# Fitting a helical minibinder to a Lon N-terminal domain

The site on this Lon N-terminal domain-containing protein from Actinomycetota mixes greasy side chains with charged ones and exposed backbone. A binder must cover the nonpolar patches on its strands, helices and loops without burying polar groups that have no partner.

The target sequence: MEKQEPVDNALPLPMFPLSSVLFPTTGVPLHIFEPRYIRLMDDLSNAPPHFGVVLITRGGEVGGANQRTDLGTMARITEKALVGDGRWLIFAIGEKRIRVRNWLPDDPYPLALVEEVVDEPFDGDPFERFKELEKKLRYSLLLQGEISLTKSISPNIGLSRDPQEALWQMCALAPVSIMDQQSLLATLDATRRADLLDQLLIEATTVLEAQLSL

The starting binder, 72 residues long: MDKKKDEEKEDEIEMEEEIIEAFEEMEEKFRKRPKKNGNKTLADLLTLKKFQEFLEELFEQIIEFEEKEKDK

Folding the sequences together gives this model.
């Protein structure tokens, strides 16, 4: 990728490390109750409502130090509600993938200098490929629903017409581990991400079939 | 017997109910938001599933935070 941002022009981005992976185009509800993140909400009242999300690989979301990935997603807050004694519930949607260039000292919430990470475009029309991926995805979710006794996804609800968004949606829905989700997010080539997802769905299906004695 | 403790418990219960109500209102707004092309997508369903899972985790986050504040 050719894109490079000068260090002098980069602005610090507030960061909110999570124990889950946020994909572009998908949303996450969050409860904001720690004083440091309440301060983040105050600061954002006069700024663009963006923060970065990276996966925590060791440690937890609450309290002090944790270990984090350096590839994540910039999120936009689209809904917020003040609750209790100054706490917040927010809903945020992932917009673009980012890489942390440098962590900065917390003040008091995590801060980083980030750059946008853009995929290599698809070679050709992925339509046939995505039809086959969607079939595998729906089958894996059917099996997961049988184990979890949860409602299956309606066949009348489809993917985004935008191929990039559709692939992110399938990645986010796939019944795979958090580390596999991070690997999908970190794959910089959309065609290779589709290949990885295909492999992961085959593996997930095999595990799920064994759990159901099929 | 301990009226201050009882009042603190009632305040915590009211706050948890307020948080649940705000969460449900936020989910309802998302469910009713205008859709491109008028159709739901799988990403919409994923987001609704995350709302449900988040409710189960919400109380654990509150308890963990309160325990850390007591240890200060």

Every structure and outcome here was computed from a model of the interface, and none was measured. Each variant was compared with the working design, the best one up to that point. Replacements were always made in the binder.

## The two helices and their connecting loop

The first variant put lysine in place of Ile19, a first-helix residue that packed against the target's Val83. Predicted affinity was lower, and the starting binder remained the working design. The variant could not be placed reliably on the target, but a charge probably suited this nonpolar contact poorly.

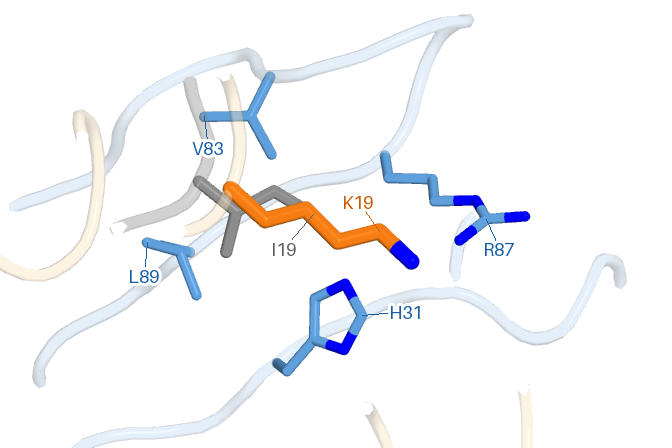
Lysine in place of Ile19, overlaid on the earlier pose near the target's His31, Val83, Arg87 and Leu89, with the old side chain gray, the new one orange and target residues blue. Throughout, dashed lines are the polar contacts of just the one model drawn; the discussion ignores those that don't recur across predictions.

On the second helix, asparagine went in place of Gln61, which lay against the target's Phe33. Computed binding was essentially unchanged, and the replacement was not kept. The modelled pose was uncertain, leaving the shorter amide's contacts unknown.

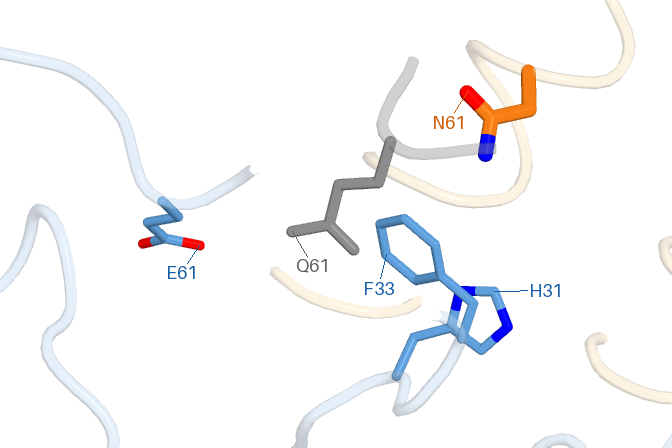
Asparagine in place of Gln61, overlaid on the earlier pose beside the target's His31, Phe33 and Glu61.

In the connecting loop, methionine was tried in place of Lys40, which grazed the target's Ile157 and Gly158. Computed binding went up, and this became the working design. Methionine itself only brushed Ile157, but elsewhere the binder's Lys36 gained a salt bridge to the target's Glu165, and its Leu58 met the target's Leu89. The benefit may therefore have been indirect.

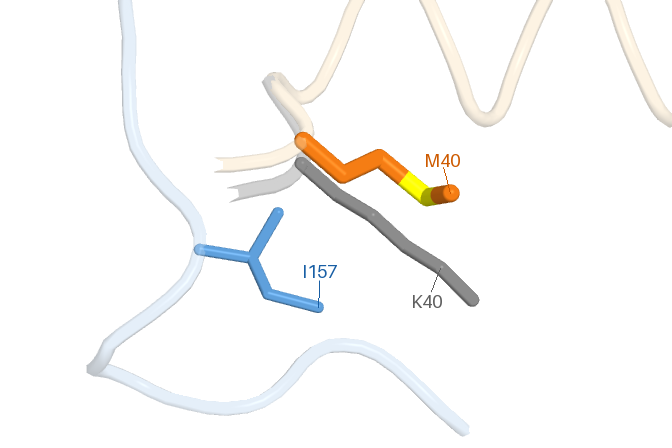
Methionine in place of Lys40, beside the target's Ile157.

Early in the second helix, methionine went in place of Ala43, which rested on the target's Gln169. Predicted affinity was lower, so alanine stayed. The longer side chain only skimmed the target's Thr26 and Gln169, while the Lys36 salt bridge and the contact between binder Phe30 and target Phe91 disappeared. Extra bulk may have shifted the binder.

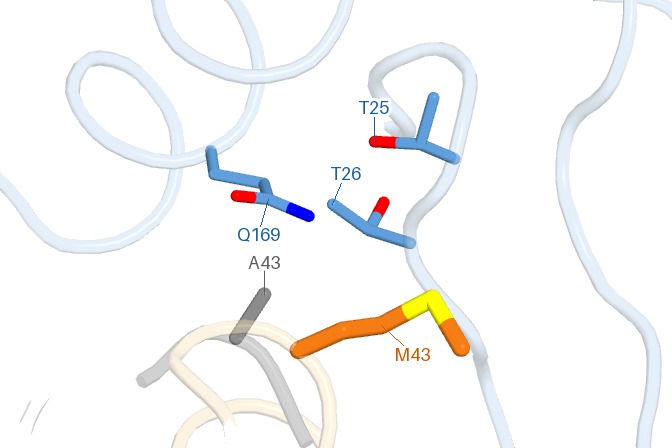
Methionine in place of Ala43, with the target's Thr25, Thr26 and Gln169.

## The first helix against the strands

The next variant had glutamine in place of Met26, which lay across the target's Glu79, Lys80, Leu89, Ile90 and Phe91. Computed binding went down sharply, and the variant was dropped. No dependable pose emerged. Glutamine is close to methionine in size, which suggests that the nonpolar character of this side chain mattered.

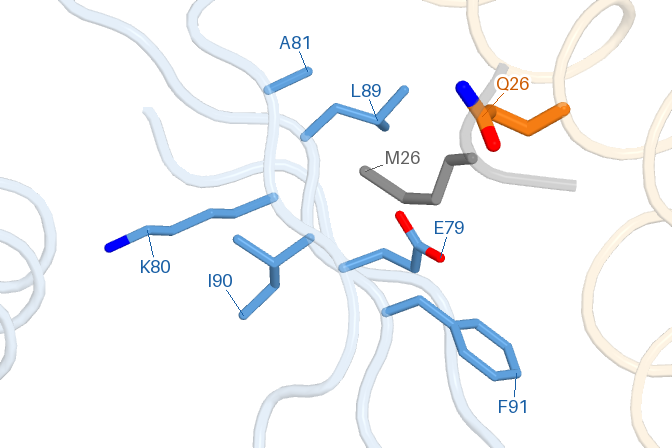
Glutamine in place of Met26, among the target's Glu79, Lys80, Leu89, Ile90 and Phe91.

Isoleucine in place of Lys29 came together with leucine in place of Ile62. The lysine had formed a salt bridge with the target's Glu79, and Ile62 had packed on the target's His31. Predicted affinity was much lower, and neither was retained. The pose was unreliable. Isoleucine cannot form a salt bridge, a plausible cost, though either replacement could have been responsible.

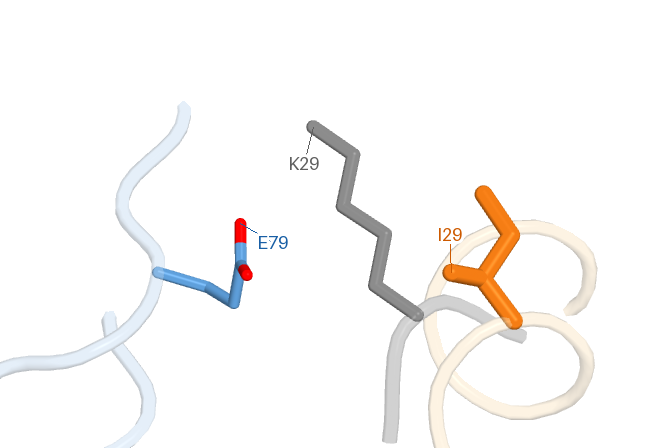
Isoleucine in place of Lys29, overlaid on the earlier pose beside the target's Glu79.

## The second helix beside Gln169

Serine was then tried in place of Ala43, the neighbor of the target's Gln169. Computed binding went down, and the working design stood. Serine made only glancing contact with the target's Thr25, Thr26 and Gln169, so its hydroxyl apparently added bulk without finding a firm partner.

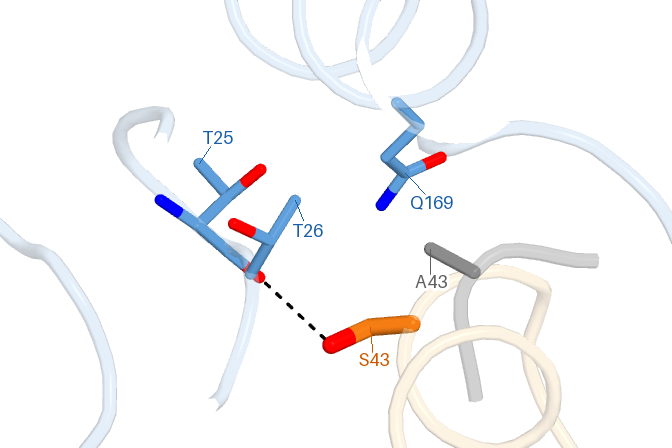
Serine in place of Ala43, near the target's Thr25, Thr26 and Gln169.

Another variant put glycine in place of Ala43, removing the methyl group that touched Gln169. Predicted affinity was higher, and glycine was carried forward. It scarcely touched Gln169, but the binder's Thr41 now hydrogen-bonded to that residue, and its Leu46 packed on the target's Thr26. Glycine usually destabilizes helices, yet the methionine, serine and glycine results together suggested that space mattered more here.

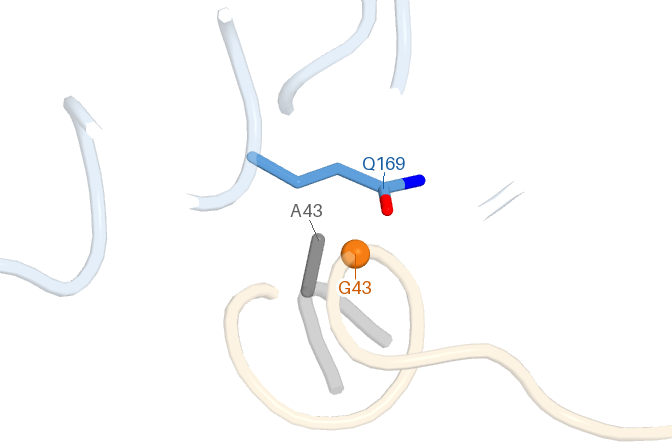
Glycine in place of Ala43, beside the target's Gln169.

## Packing across the strands and the Ile157 loop

Isoleucine in place of Phe30 was combined with glycine in place of Ile62. Phe30 had packed against the target's Phe91, whereas Ile62 by then barely reached the target's His31. Computed binding went far down, and both were discarded. With no trustworthy pose, the cause stayed open: lost aromatic packing, a helix loosened by glycine, or both.

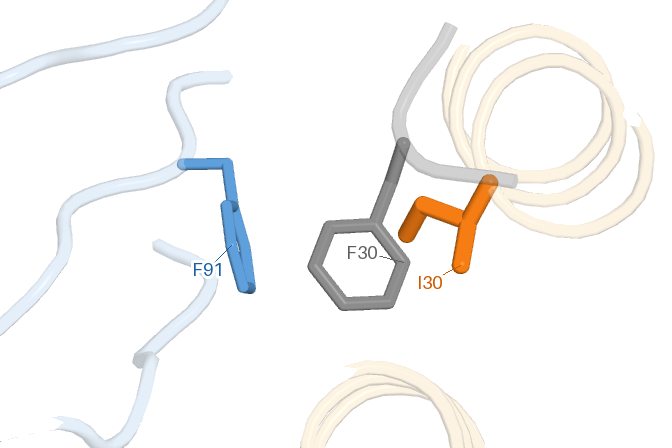
Isoleucine in place of Phe30, next to the target's Phe91.

Next came glycine in place of Glu18 and alanine in place of Leu42. Glu18 had touched the target's Val83 and hydrogen-bonded to the backbone of its Gly84. Leu42 had packed against the target's Ile157, Gly158, Leu159 and Leu173. Predicted affinity was far lower, and the pair was set aside. Glycine held no steady contact. Alanine kept a backbone hydrogen bond to Gly158 but packed only on the target's Gln169, probably leaving a greasy hollow unfilled. Either loss could have contributed.

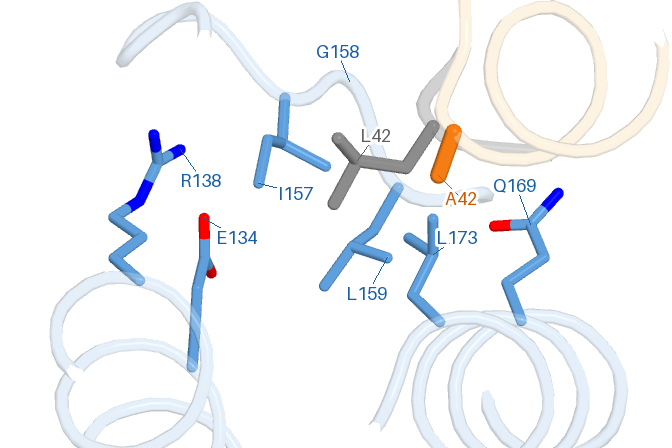
Alanine in place of Leu42, with the target's Ile157, Gly158, Leu159, Gln169 and Leu173.

Methionine in place of Leu42, at that same hollow, was paired with isoleucine in place of Phe54, which covered the target's Pro29, Leu30, His31 and Leu89. Computed binding went up, and both entered the working design. Methionine kept leucine's contacts and added the target's Arg138 and Ile153. Isoleucine touched only Pro29, while the binder's Phe23 gained contacts with Leu30 and His31. Fuller packing in the hollow and repacking over the strand were both plausible reasons.

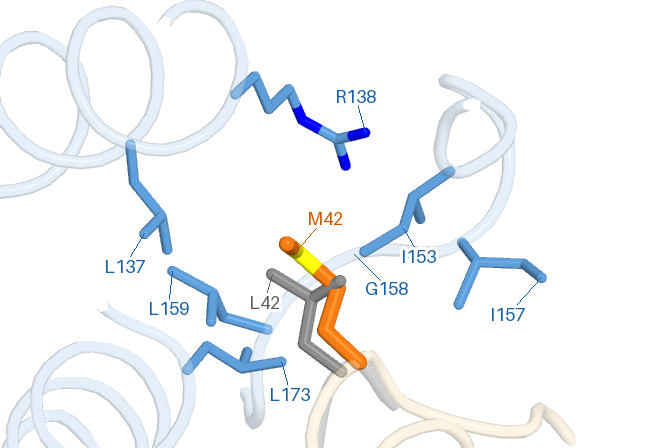
Methionine in place of Leu42, among the target's Leu137, Arg138, Ile153, Ile157, Leu159 and Leu173.

## Around Leu173, Pro29 and Leu89

Lysine in place of Leu46 accompanied asparagine in place of Lys50. Leu46 had packed on the target's Ala172 and Leu173, while Lys50 had touched the target's Pro29 and hydrogen-bonded to its Gly27 backbone. Predicted affinity was higher, and both were kept. The new lysine lay against the target's Thr26 and Ala172, and asparagine preserved the hydrogen bond. In the loop, binder Asn37 gained a hydrogen bond to target Arg161, and binder Met40 gained one to the backbone of target Gly158, although Thr41 lost its bond to Gln169. A better-seated loop may have helped, but neither replacement could be credited alone.

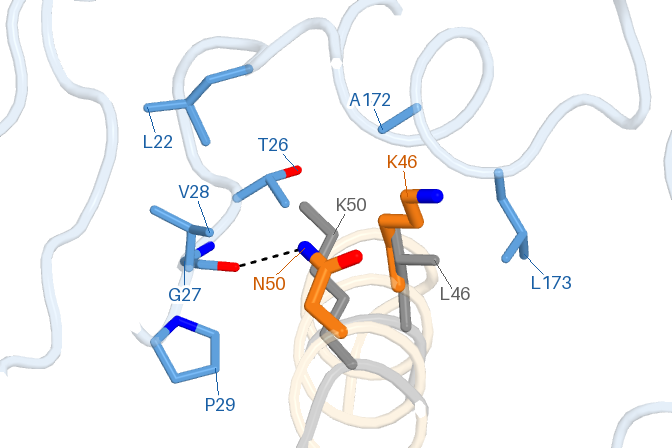
Asparagine in place of Lys50 and lysine in place of Leu46, near the target's Thr26, Gly27, Pro29, Ala172 and Leu173.

Isoleucine went in place of Phe23, and arginine in place of Lys49. Phe23 had spanned the target's Pro29, Leu30, His31 and Leu89, and Lys49 had leaned on the target's Leu173. Computed binding stayed about level, so the working design was unchanged. Arginine still reached Leu173, but isoleucine retained only Leu89. The contacts did not explain why that loss was tolerated.

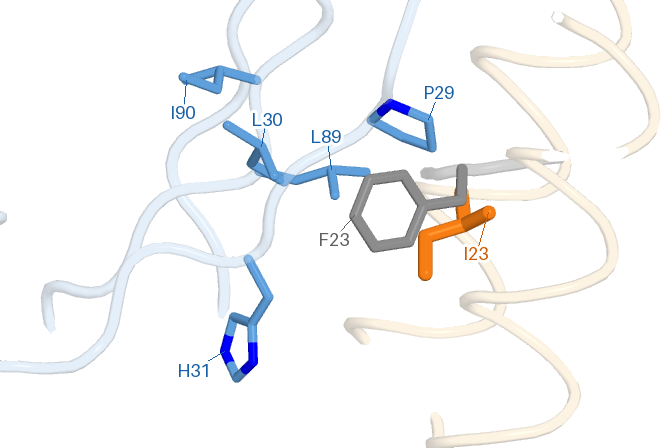
Isoleucine in place of Phe23, with the target's Pro29, Leu30, His31 and Leu89.

Arginine in place of Met26 was tested with leucine in place of Phe51. Met26 had been packing on the target's Glu79, Lys80, Leu89 and Ile90, and Phe51 on its Pro29 and Phe91. Predicted affinity was much lower, and neither was adopted. Leucine kept both partners, whereas arginine traded methionine's packing for a salt bridge to Glu79. Given the earlier glutamine result, position 26 was the likelier cause.

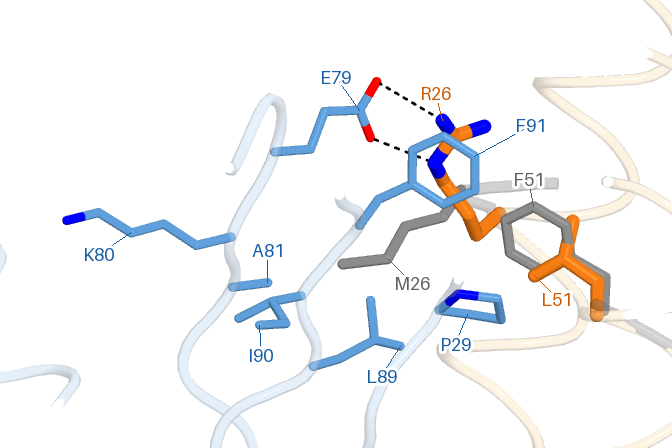
Arginine in place of Met26 and leucine in place of Phe51, near the target's Pro29, Glu79, Leu89, Ile90 and Phe91.

Glutamine was put in place of Leu45, which touched the target's Ile153, Ile157 and Leu173. Computed binding hardly moved, and leucine stayed. Glutamine still packed on Ile157 and Leu173, and the binder's Met42 picked up Ile153, perhaps compensating.

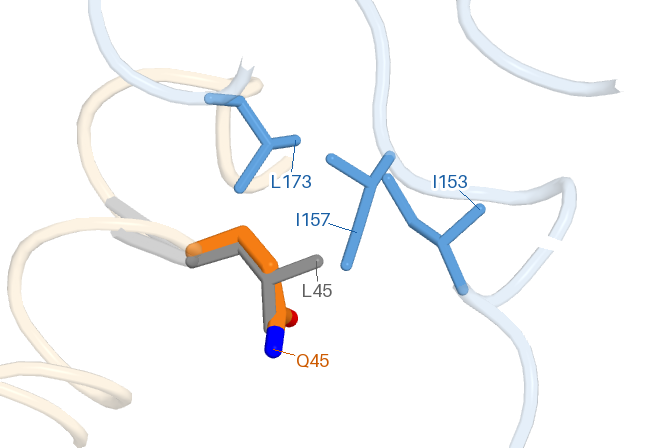
Glutamine in place of Leu45, beside the target's Ile153, Ile157 and Leu173.

## The whole interface

The best design carried Met40, Met42, Gly43, Lys46, Asn50 and Ile54. Its predicted affinity was far higher than the starting binder's, and its interface was modelled with confidence.

Its sequence: MDKKKDEEKEDEIEMEEEIIEAFEEMEEKFRKRPKKNGNMTMGDLKTLKNFQEILEELFEQIIEFEEKEKDK

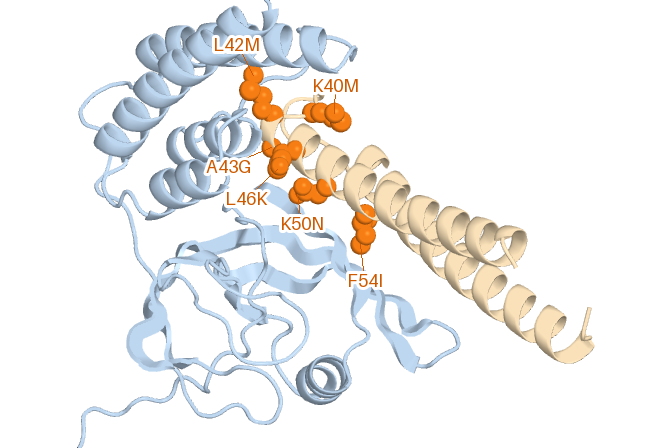
The final complex, with the target pale blue, the binder pale orange and side chains that differ from the start as orange spheres.

The predictions favored nonpolar side chains over the target's strands: Met26 across Leu89 and Ile90, and Ile19 against Val83. They also favored a long hydrophobic side chain at binder position 42, between the target's Leu159 and Leu173, along with methionine at 40 and glycine at 43. Binder Lys29 and Phe30, facing the target's Glu79 and Phe91, seemed worth keeping, although they were replaced only in pairs, as was Leu42. Polar side chains were accommodated at binder positions 45, 46 and 50.

The predictions argued against a charge at position 19, a polar or charged side chain at 26, anything larger than alanine at 43 and, less certainly, a small side chain at 42.